# Fitting a nanobody to a flagellar protein

The target, a flagellar protein from Bacillaceae, presents a chemically mixed site: charged and polar side chains lie among nonpolar ones, across helices, strands and loops. A binder must cover the greasy patches while leaving any buried polar group with a partner.

Target sequence: MNKLGFQANPAHVLSQPKLPLRQKPIIQQGFQHHFQAAVSPTEKLTISKHAQMRMNERNIQIAPQTWGKIEGKANEAKKMGVTESLIITDNAALIISTKNNKVITVMDRDEASSQIFTNINGTIILD

Starting nanobody: EVQLVESGGGLVQAGGSLRLSCVASGIGANLKYMAWYRQPPGNERDWVATIAGDLILYADSVKGRFTVSRDNAKNTLYLQMNSLEPEDTATYYCWDDLNEIWGQGTLVTVSS

This is the structural model for those sequences.
């Protein structure tokens, strides 16, 4: 009584309708570029292995919704020309390379309070 | 591709000092976002120090004894280790956090 109804065929490739490649004016392409970049669903911010190890070692917990806010603000800062950002949350401070879309390191607020941040060209404070 | 080569490891008596070097080479090499780690024999790799721009952080176990510095002209990161203890015995690795590259490591043995 083997059920063969489940298989990995959903990962097989959904044949999406082909792009209608010819009808679009060039002007709309520029608008669609901007709109698609602004709506991209992939997280644009990766957490370095070092930052992950520090969060585990220091028992720093950042809620999924806070990560969403961090990513959104980092994207805003990147559009403003920020390349390195300090992000302060209620329990953590993060160094983020917005140029490389990467969380470089994370520290708790006590550790952060004893640091001087000099190579930062953007600061974001989240409540 | 970025490559990291550590050197300067060796045998030293407790209380002694060693200076480790990590030479970064290749397109994309950087000394801005780096780290030092160590792996004691039979154990997992432990964090030693972080370099993030001008920010330098140390593990509590090495704070005050270890100092990171760099020479941008030589693309070299240094770890000065003073007041060495037997528990500092490990293979020391540098880590490039931007390119996610490990060096091959250099062994430090501290005898009692």
């Amino acid at each position: 009584m083997n059920k063969l109804g489940f298989q990995a065929n959903p990962a097989h490739v959904l044949s999406q309708p082909k792009l209608p490649l010819r009808q679009k004016p060039i002007i709309q392409q520029g608008f669609q570029h901007h709109f698609q970049a602004a709506v991209s669903p992939t997280e644009k911010l990766t957490i370095s292995k070092h930052a992950q190890m520090r969060m585990n070692e220091r028992n720093i917990q950042i809620a999924p919704q806070t990560w969403g806010k961090i990513e959104g603000k980092a994207n805003e800062a990147k559009k403003m020309g920020v390349t390195e950002s300090l992000i302060i949350t209620d329990n953590a401070a993060l160094i983020i390379s917005t140029k490389n879309n990467k969380v470089i390191t994370v520290m708790d607020r006590d550790e952060a309070s004893s640091q001087i941040f000099t190579n930062i060209n953007g600061t974001i404070i989240l409540d | 591709e970025v490559q990291l080569v550590e050197s300067g490891g060796g045998l030293v008596q407790a209380g002694g000092s060693l200076r480790l070097s990590c030479v970064a080479s290749g397109i994309g090499a950087n000394l801005k976002y780096m780290a030092w780690y160590r792996q004691p024999p039979g154990n997992e790799r432990d964090w030693v120090a972080t370099i993030a721009g001008d920010l330098i952080l140390y593990a509590d176990s090495v704070k005050g004894r270890f100092t990171v510095s760099r020479d941008n002209a030589k693309n070299t990161l240094y770890l000065q280790m003073n007041s060495l203890e037997p528990e500092d015995t490990a293979t020391y690795y540098c880590w490039d956090d931007l390119n996610e590259i490990w060096g091959q490591g250099t062994l430090v043995t501290v005898s009692s």

All structures and all verdicts on binding here come from computation, not measurement. Residues are numbered sequentially along each chain, without an antibody numbering scheme. Each trial makes one swap in the binder and is compared with the baseline, the best design up to that point.

## CDR2 and CDR1 against the strands

The first trial, A52N, replaces a CDR2 alanine that only grazes the target's I104 and T105. The swap is expected to hurt, and the baseline stays. No reliable pose emerges, so the cause is uncertain, but a larger, polar side chain may not fit the space the methyl occupies.

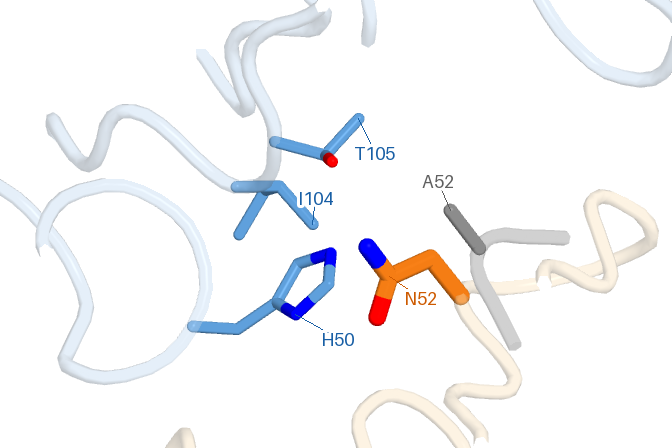
A52N beside target H50, I104 and T105, with the old side chain in gray, the new one in orange and target residues in blue. The close-ups each come from a single predicted structure, whose polar contacts are dashed; the discussion ignores those that don't recur across predictions.

Next door, G53K adds a side chain where glycine makes no lasting contact with the target. This is computed to be favorable and becomes the baseline. The lysine lies against the target's E84 and forms a salt bridge with it. The pose shifts: binder K32 gives up its own bridge to E84, binder D54 loses hydrogen bonds, and binder Y37 settles against target H50. The new charge pair probably contributes, though the rearrangement may matter too.

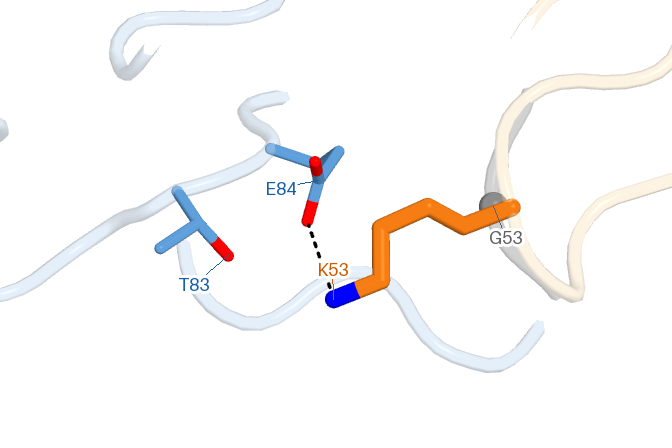
G53K near target T83 and E84, with the old binder superimposed on the new pose.

In CDR1, Y33V removes a tyrosine that hydrogen-bonds to target E84 and S97 and rests on S97 and I104. The swap is expected to hurt badly and is dropped. The complex cannot be modelled with confidence. Valine has neither the ring's reach nor its hydroxyl, so it plausibly gives up both kinds of contact.

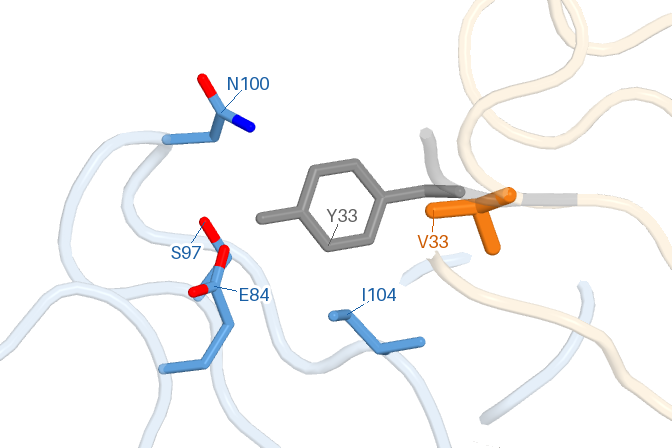
Y33V with target E84, S97, N100 and I104.

## CDR3 and CDR2 around the nonpolar patches

D97L changes a CDR3 aspartate that hydrogen-bonds to target S48 and has a backbone hydrogen bond with target K102. The result is computed to be strongly favorable, and the baseline now carries G53K/D97L. Leucine keeps the backbone bond and nestles against target H50 and I104. As the pose shifts, binder W95 also meets H50, and binder L57 reaches target M107. Burying a carboxylate costs it its surrounding water, and covering this patch with hydrocarbon is likely worth more than the bond to S48.

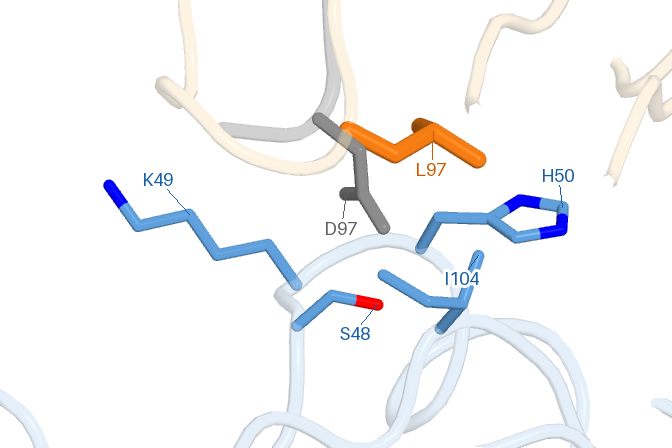
D97L among target S48, K49, H50 and I104.

Back in CDR2, L57K puts a charge in place of the leucine resting on target M107 and Q115. It is expected to hurt and is not kept. The lysine touches target E111 instead, without forming a salt bridge, and binder W95 loses contact with H50. Nonpolar packing seems to have been traded for little in return.

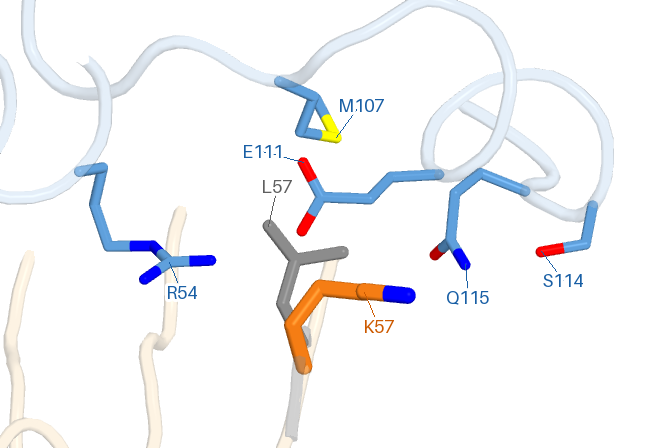
L57K with target R54, M107, E111, S114 and Q115.

L97F enlarges the leucine that covers target H50 and I104. This proves highly unfavorable in the computation, so leucine stays. The ring still touches both residues and adds S48, but binder Y33 loses its hydrogen bond to E84 and binder Y37 loses its hold on H50. A bulkier, stiffer side chain probably pushes its neighbors out of place, which new contacts elsewhere do not offset.

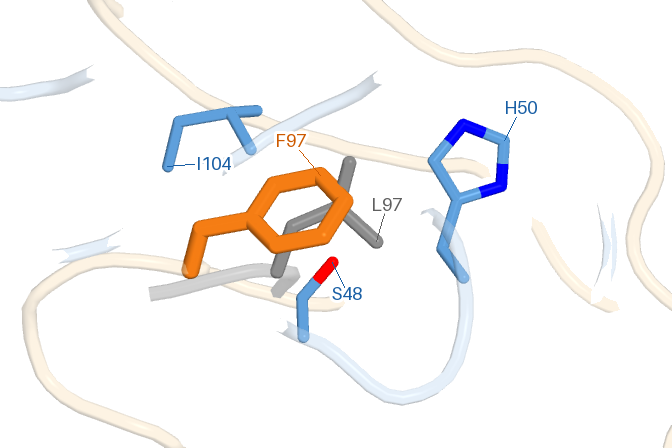
L97F against target S48, H50 and I104.

## The loop at T118 and N119

D54Y replaces a CDR2 aspartate that hydrogen-bonds to the target's T118 and N119. A large loss in binding is expected, and the baseline is unchanged. Tyrosine leans on N119 but makes neither bond, and the salt bridge from binder K53 to E84 disappears. This polar loop appears to suit a compact hydrogen-bond acceptor better than a broad ring.

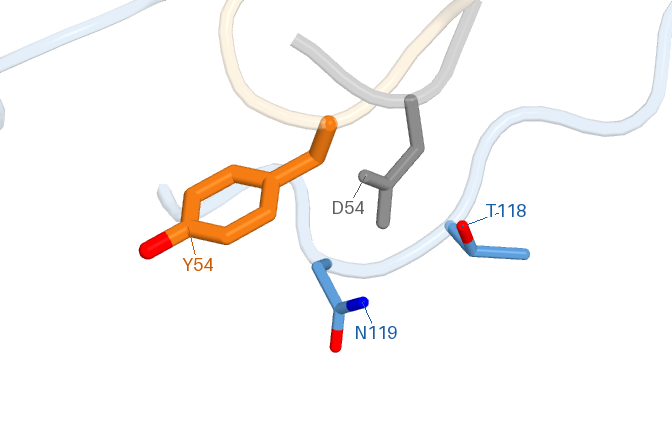
D54Y beside target T118 and N119.

## The strand surface under CDR1

Y33Q revisits the tyrosine, which in the current baseline bonds to target E84 and lies across S97 and I104. The swap is computed to be very unfavorable and is discarded. No dependable pose is found. Glutamine can donate a hydrogen bond, but its flexible chain may be a poor substitute for a flat ring.

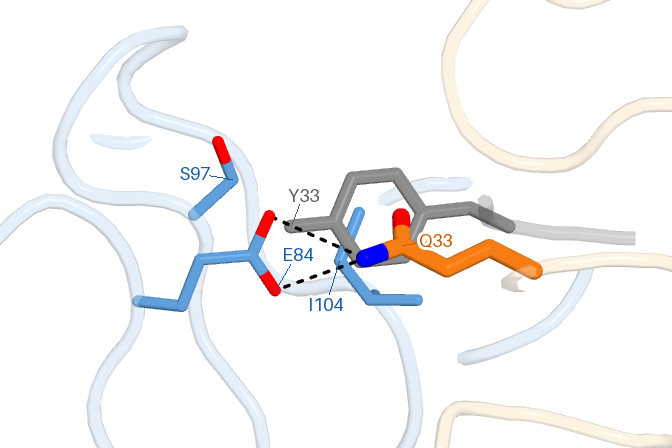
Y33Q with target E84, S97 and I104.

Y33L offers the same three target residues a purely nonpolar side chain. It too is expected to hurt severely and is set aside. The binder's placement is again uncertain. Leucine might cover I104, but it has no group that could bond to E84.

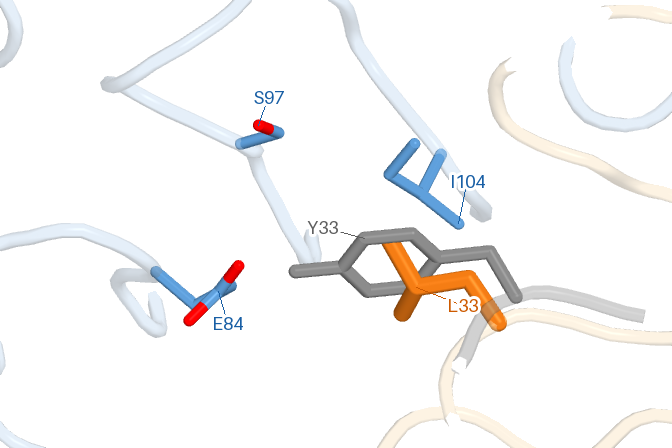
Y33L with target E84, S97 and I104.

Y33S keeps a hydroxyl at this position and removes the ring that lies on S97 and I104. The computed effect is sharply unfavorable, so tyrosine remains. Serine touches I104, as binder L98 now does, but it does not bond to E84. Together, the four replacements suggest that the site needs both a broad packing surface and a donor held far from the backbone.

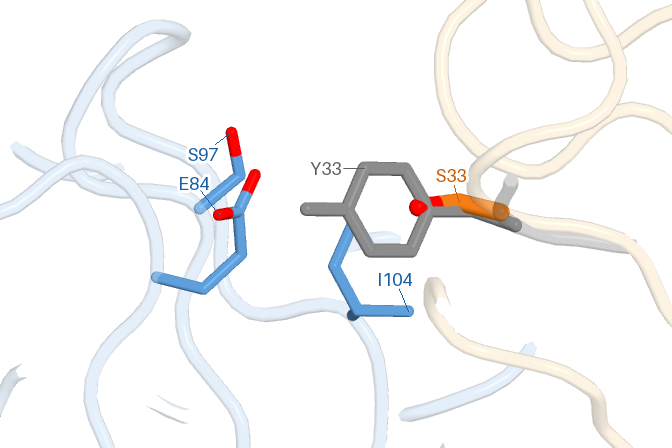
Y33S with target E84, S97 and I104.

## The patch at I95 and F117

L55W expands a CDR2 leucine that sits on target I95, Q115 and F117. Binding is expected to stay about the same, and the baseline keeps leucine. Tryptophan contacts target L86, I95, F117 and I120 and hydrogen-bonds to the backbone of T118. Meanwhile, binder L97 loses its packing on I104 and binder L98 its packing on K102. The patch seems to have room for a large ring, but local gains may be cancelled by losses in CDR3.

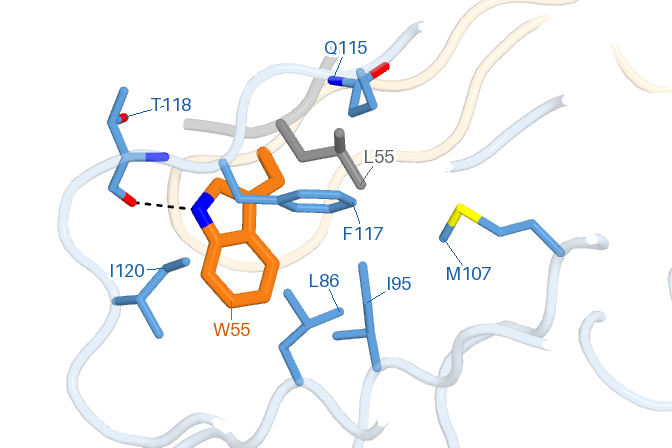
L55W among target L86, I95, M107, Q115, F117, T118 and I120.

## CDR3 between S48 and K102

L97E puts an acid, longer than the original aspartate, in place of the leucine on target H50 and I104. This is expected to hurt greatly and is not carried forward. Glutamate bonds to S48 and keeps the backbone link to K102, but it no longer covers H50 or I104. Both acids thus take the polar partner and leave the patch uncovered, while phenylalanine seems to crowd it. A medium-sized aliphatic side chain appears to fit best.

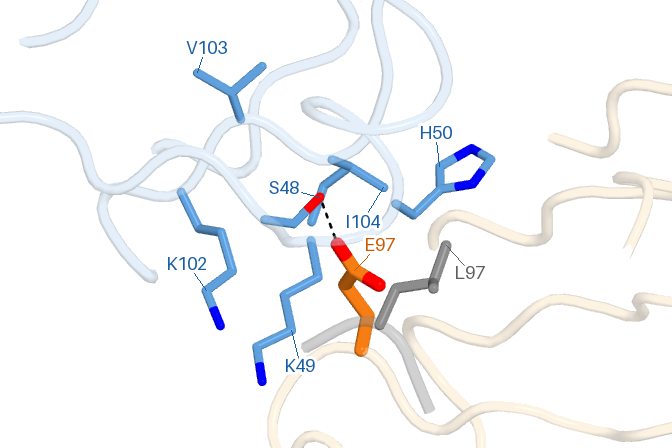
L97E with target S48, K49, H50, K102, V103 and I104.

E100F removes a CDR3 glutamate that touches two target lysines, forming a salt bridge with K102 and a hydrogen bond to the backbone of K49. The swap is computed to be heavily unfavorable, and glutamate stays. The model does not settle on a trustworthy pose. Phenylalanine can make neither polar interaction, so this basic corner probably needs its countercharge.

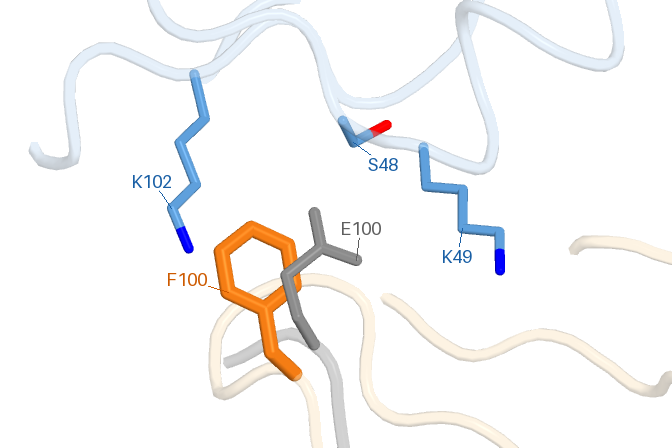
E100F near target S48, K49 and K102.

## CDR2 from the helix to the loop

T50K lengthens a CDR2 threonine that hydrogen-bonds to target H50 and touches both H50 and T105. It is expected to hurt a great deal and is rejected. No credible pose results. Lysine may be too long for the space, and its positive charge would lie near the target's R54.

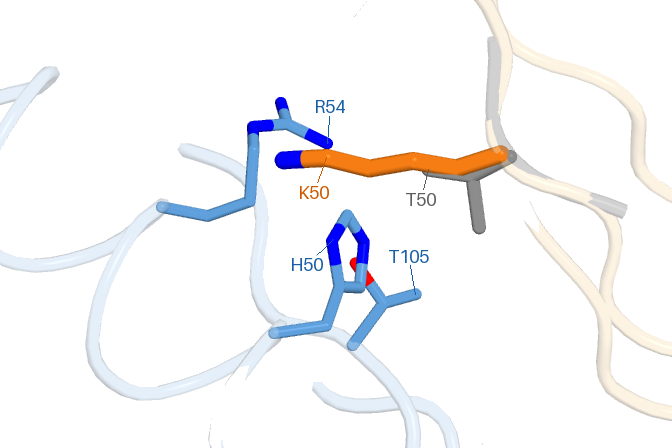
T50K near target H50, R54 and T105, with the variant superimposed on the earlier design's pose.

L55I moves the branch point of the leucine on target I95, Q115 and F117. The change is computed to be roughly neutral, leaving the baseline as it is. Isoleucine keeps I95 and exchanges the other two partners for E84 and I120, while binder K53 loses its salt bridge. With three nonpolar residues faring alike, exact shape seems to matter little here.

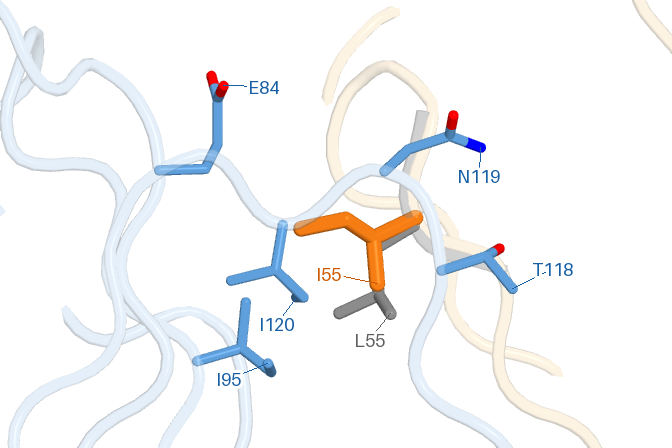
L55I with target E84, I95, T118, N119 and I120, with the old binder superimposed on the new pose.

T50D places an acid where the binder's threonine meets target H50 and T105. The swap is expected neither to help nor to hurt appreciably, and threonine is retained. Aspartate hydrogen-bonds to both residues and forms a salt bridge with target R54. These gains may only just repay the cost of taking a carboxylate out of water.

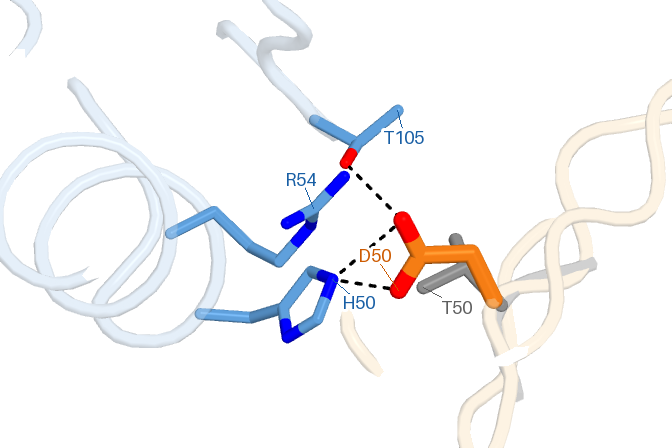
T50D with target H50, R54 and T105.

## What this target asks of a binder

The best design carries G53K/D97L. It has a confidently modelled interface and is predicted to bind far better than the starting nanobody.

Final sequence: EVQLVESGGGLVQAGGSLRLSCVASGIGANLKYMAWYRQPPGNERDWVATIAKDLILYADSVKGRFTVSRDNAKNTLYLQMNSLEPEDTATYYCWDLLNEIWGQGTLVTVSS

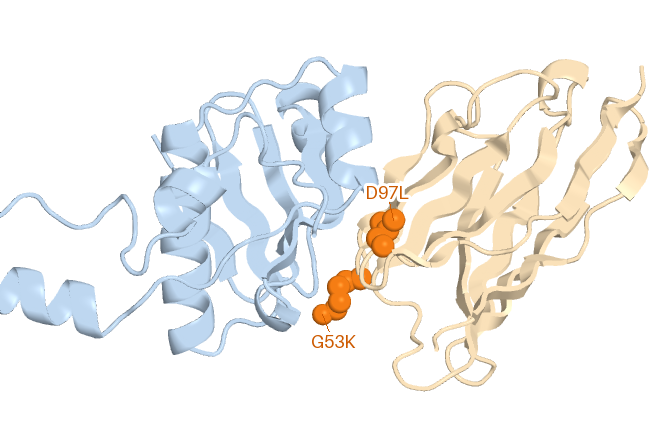
The whole final complex, with the target in pale blue, the binder in pale orange and the side chains that differ from the start as orange spheres.

The predictions favor a closely fitted core around target H50 and I104, with leucine at binder position 97, tyrosine at 33 and a short polar residue, threonine or aspartate, at 50. Binder Y37, W47 and W95 also pack against the helix bearing H50, though they were not varied.

Around that core, they favor matched polar partners: binder K53 for target E84, binder D54 for T118 and N119, and binder E100 for K102 and the K49 backbone. Nonpolar residues suit binder positions 55 and 57, with considerable freedom of shape at 55.

The predictions argue against acids or a bulky ring at binder position 97, smaller substitutes for the tyrosine at 33, lysine at 50 or 57, asparagine at 52, and aromatic rings in place of the acids at 54 and 100. Added contacts seem to pay only when the rest of the interface keeps its fit.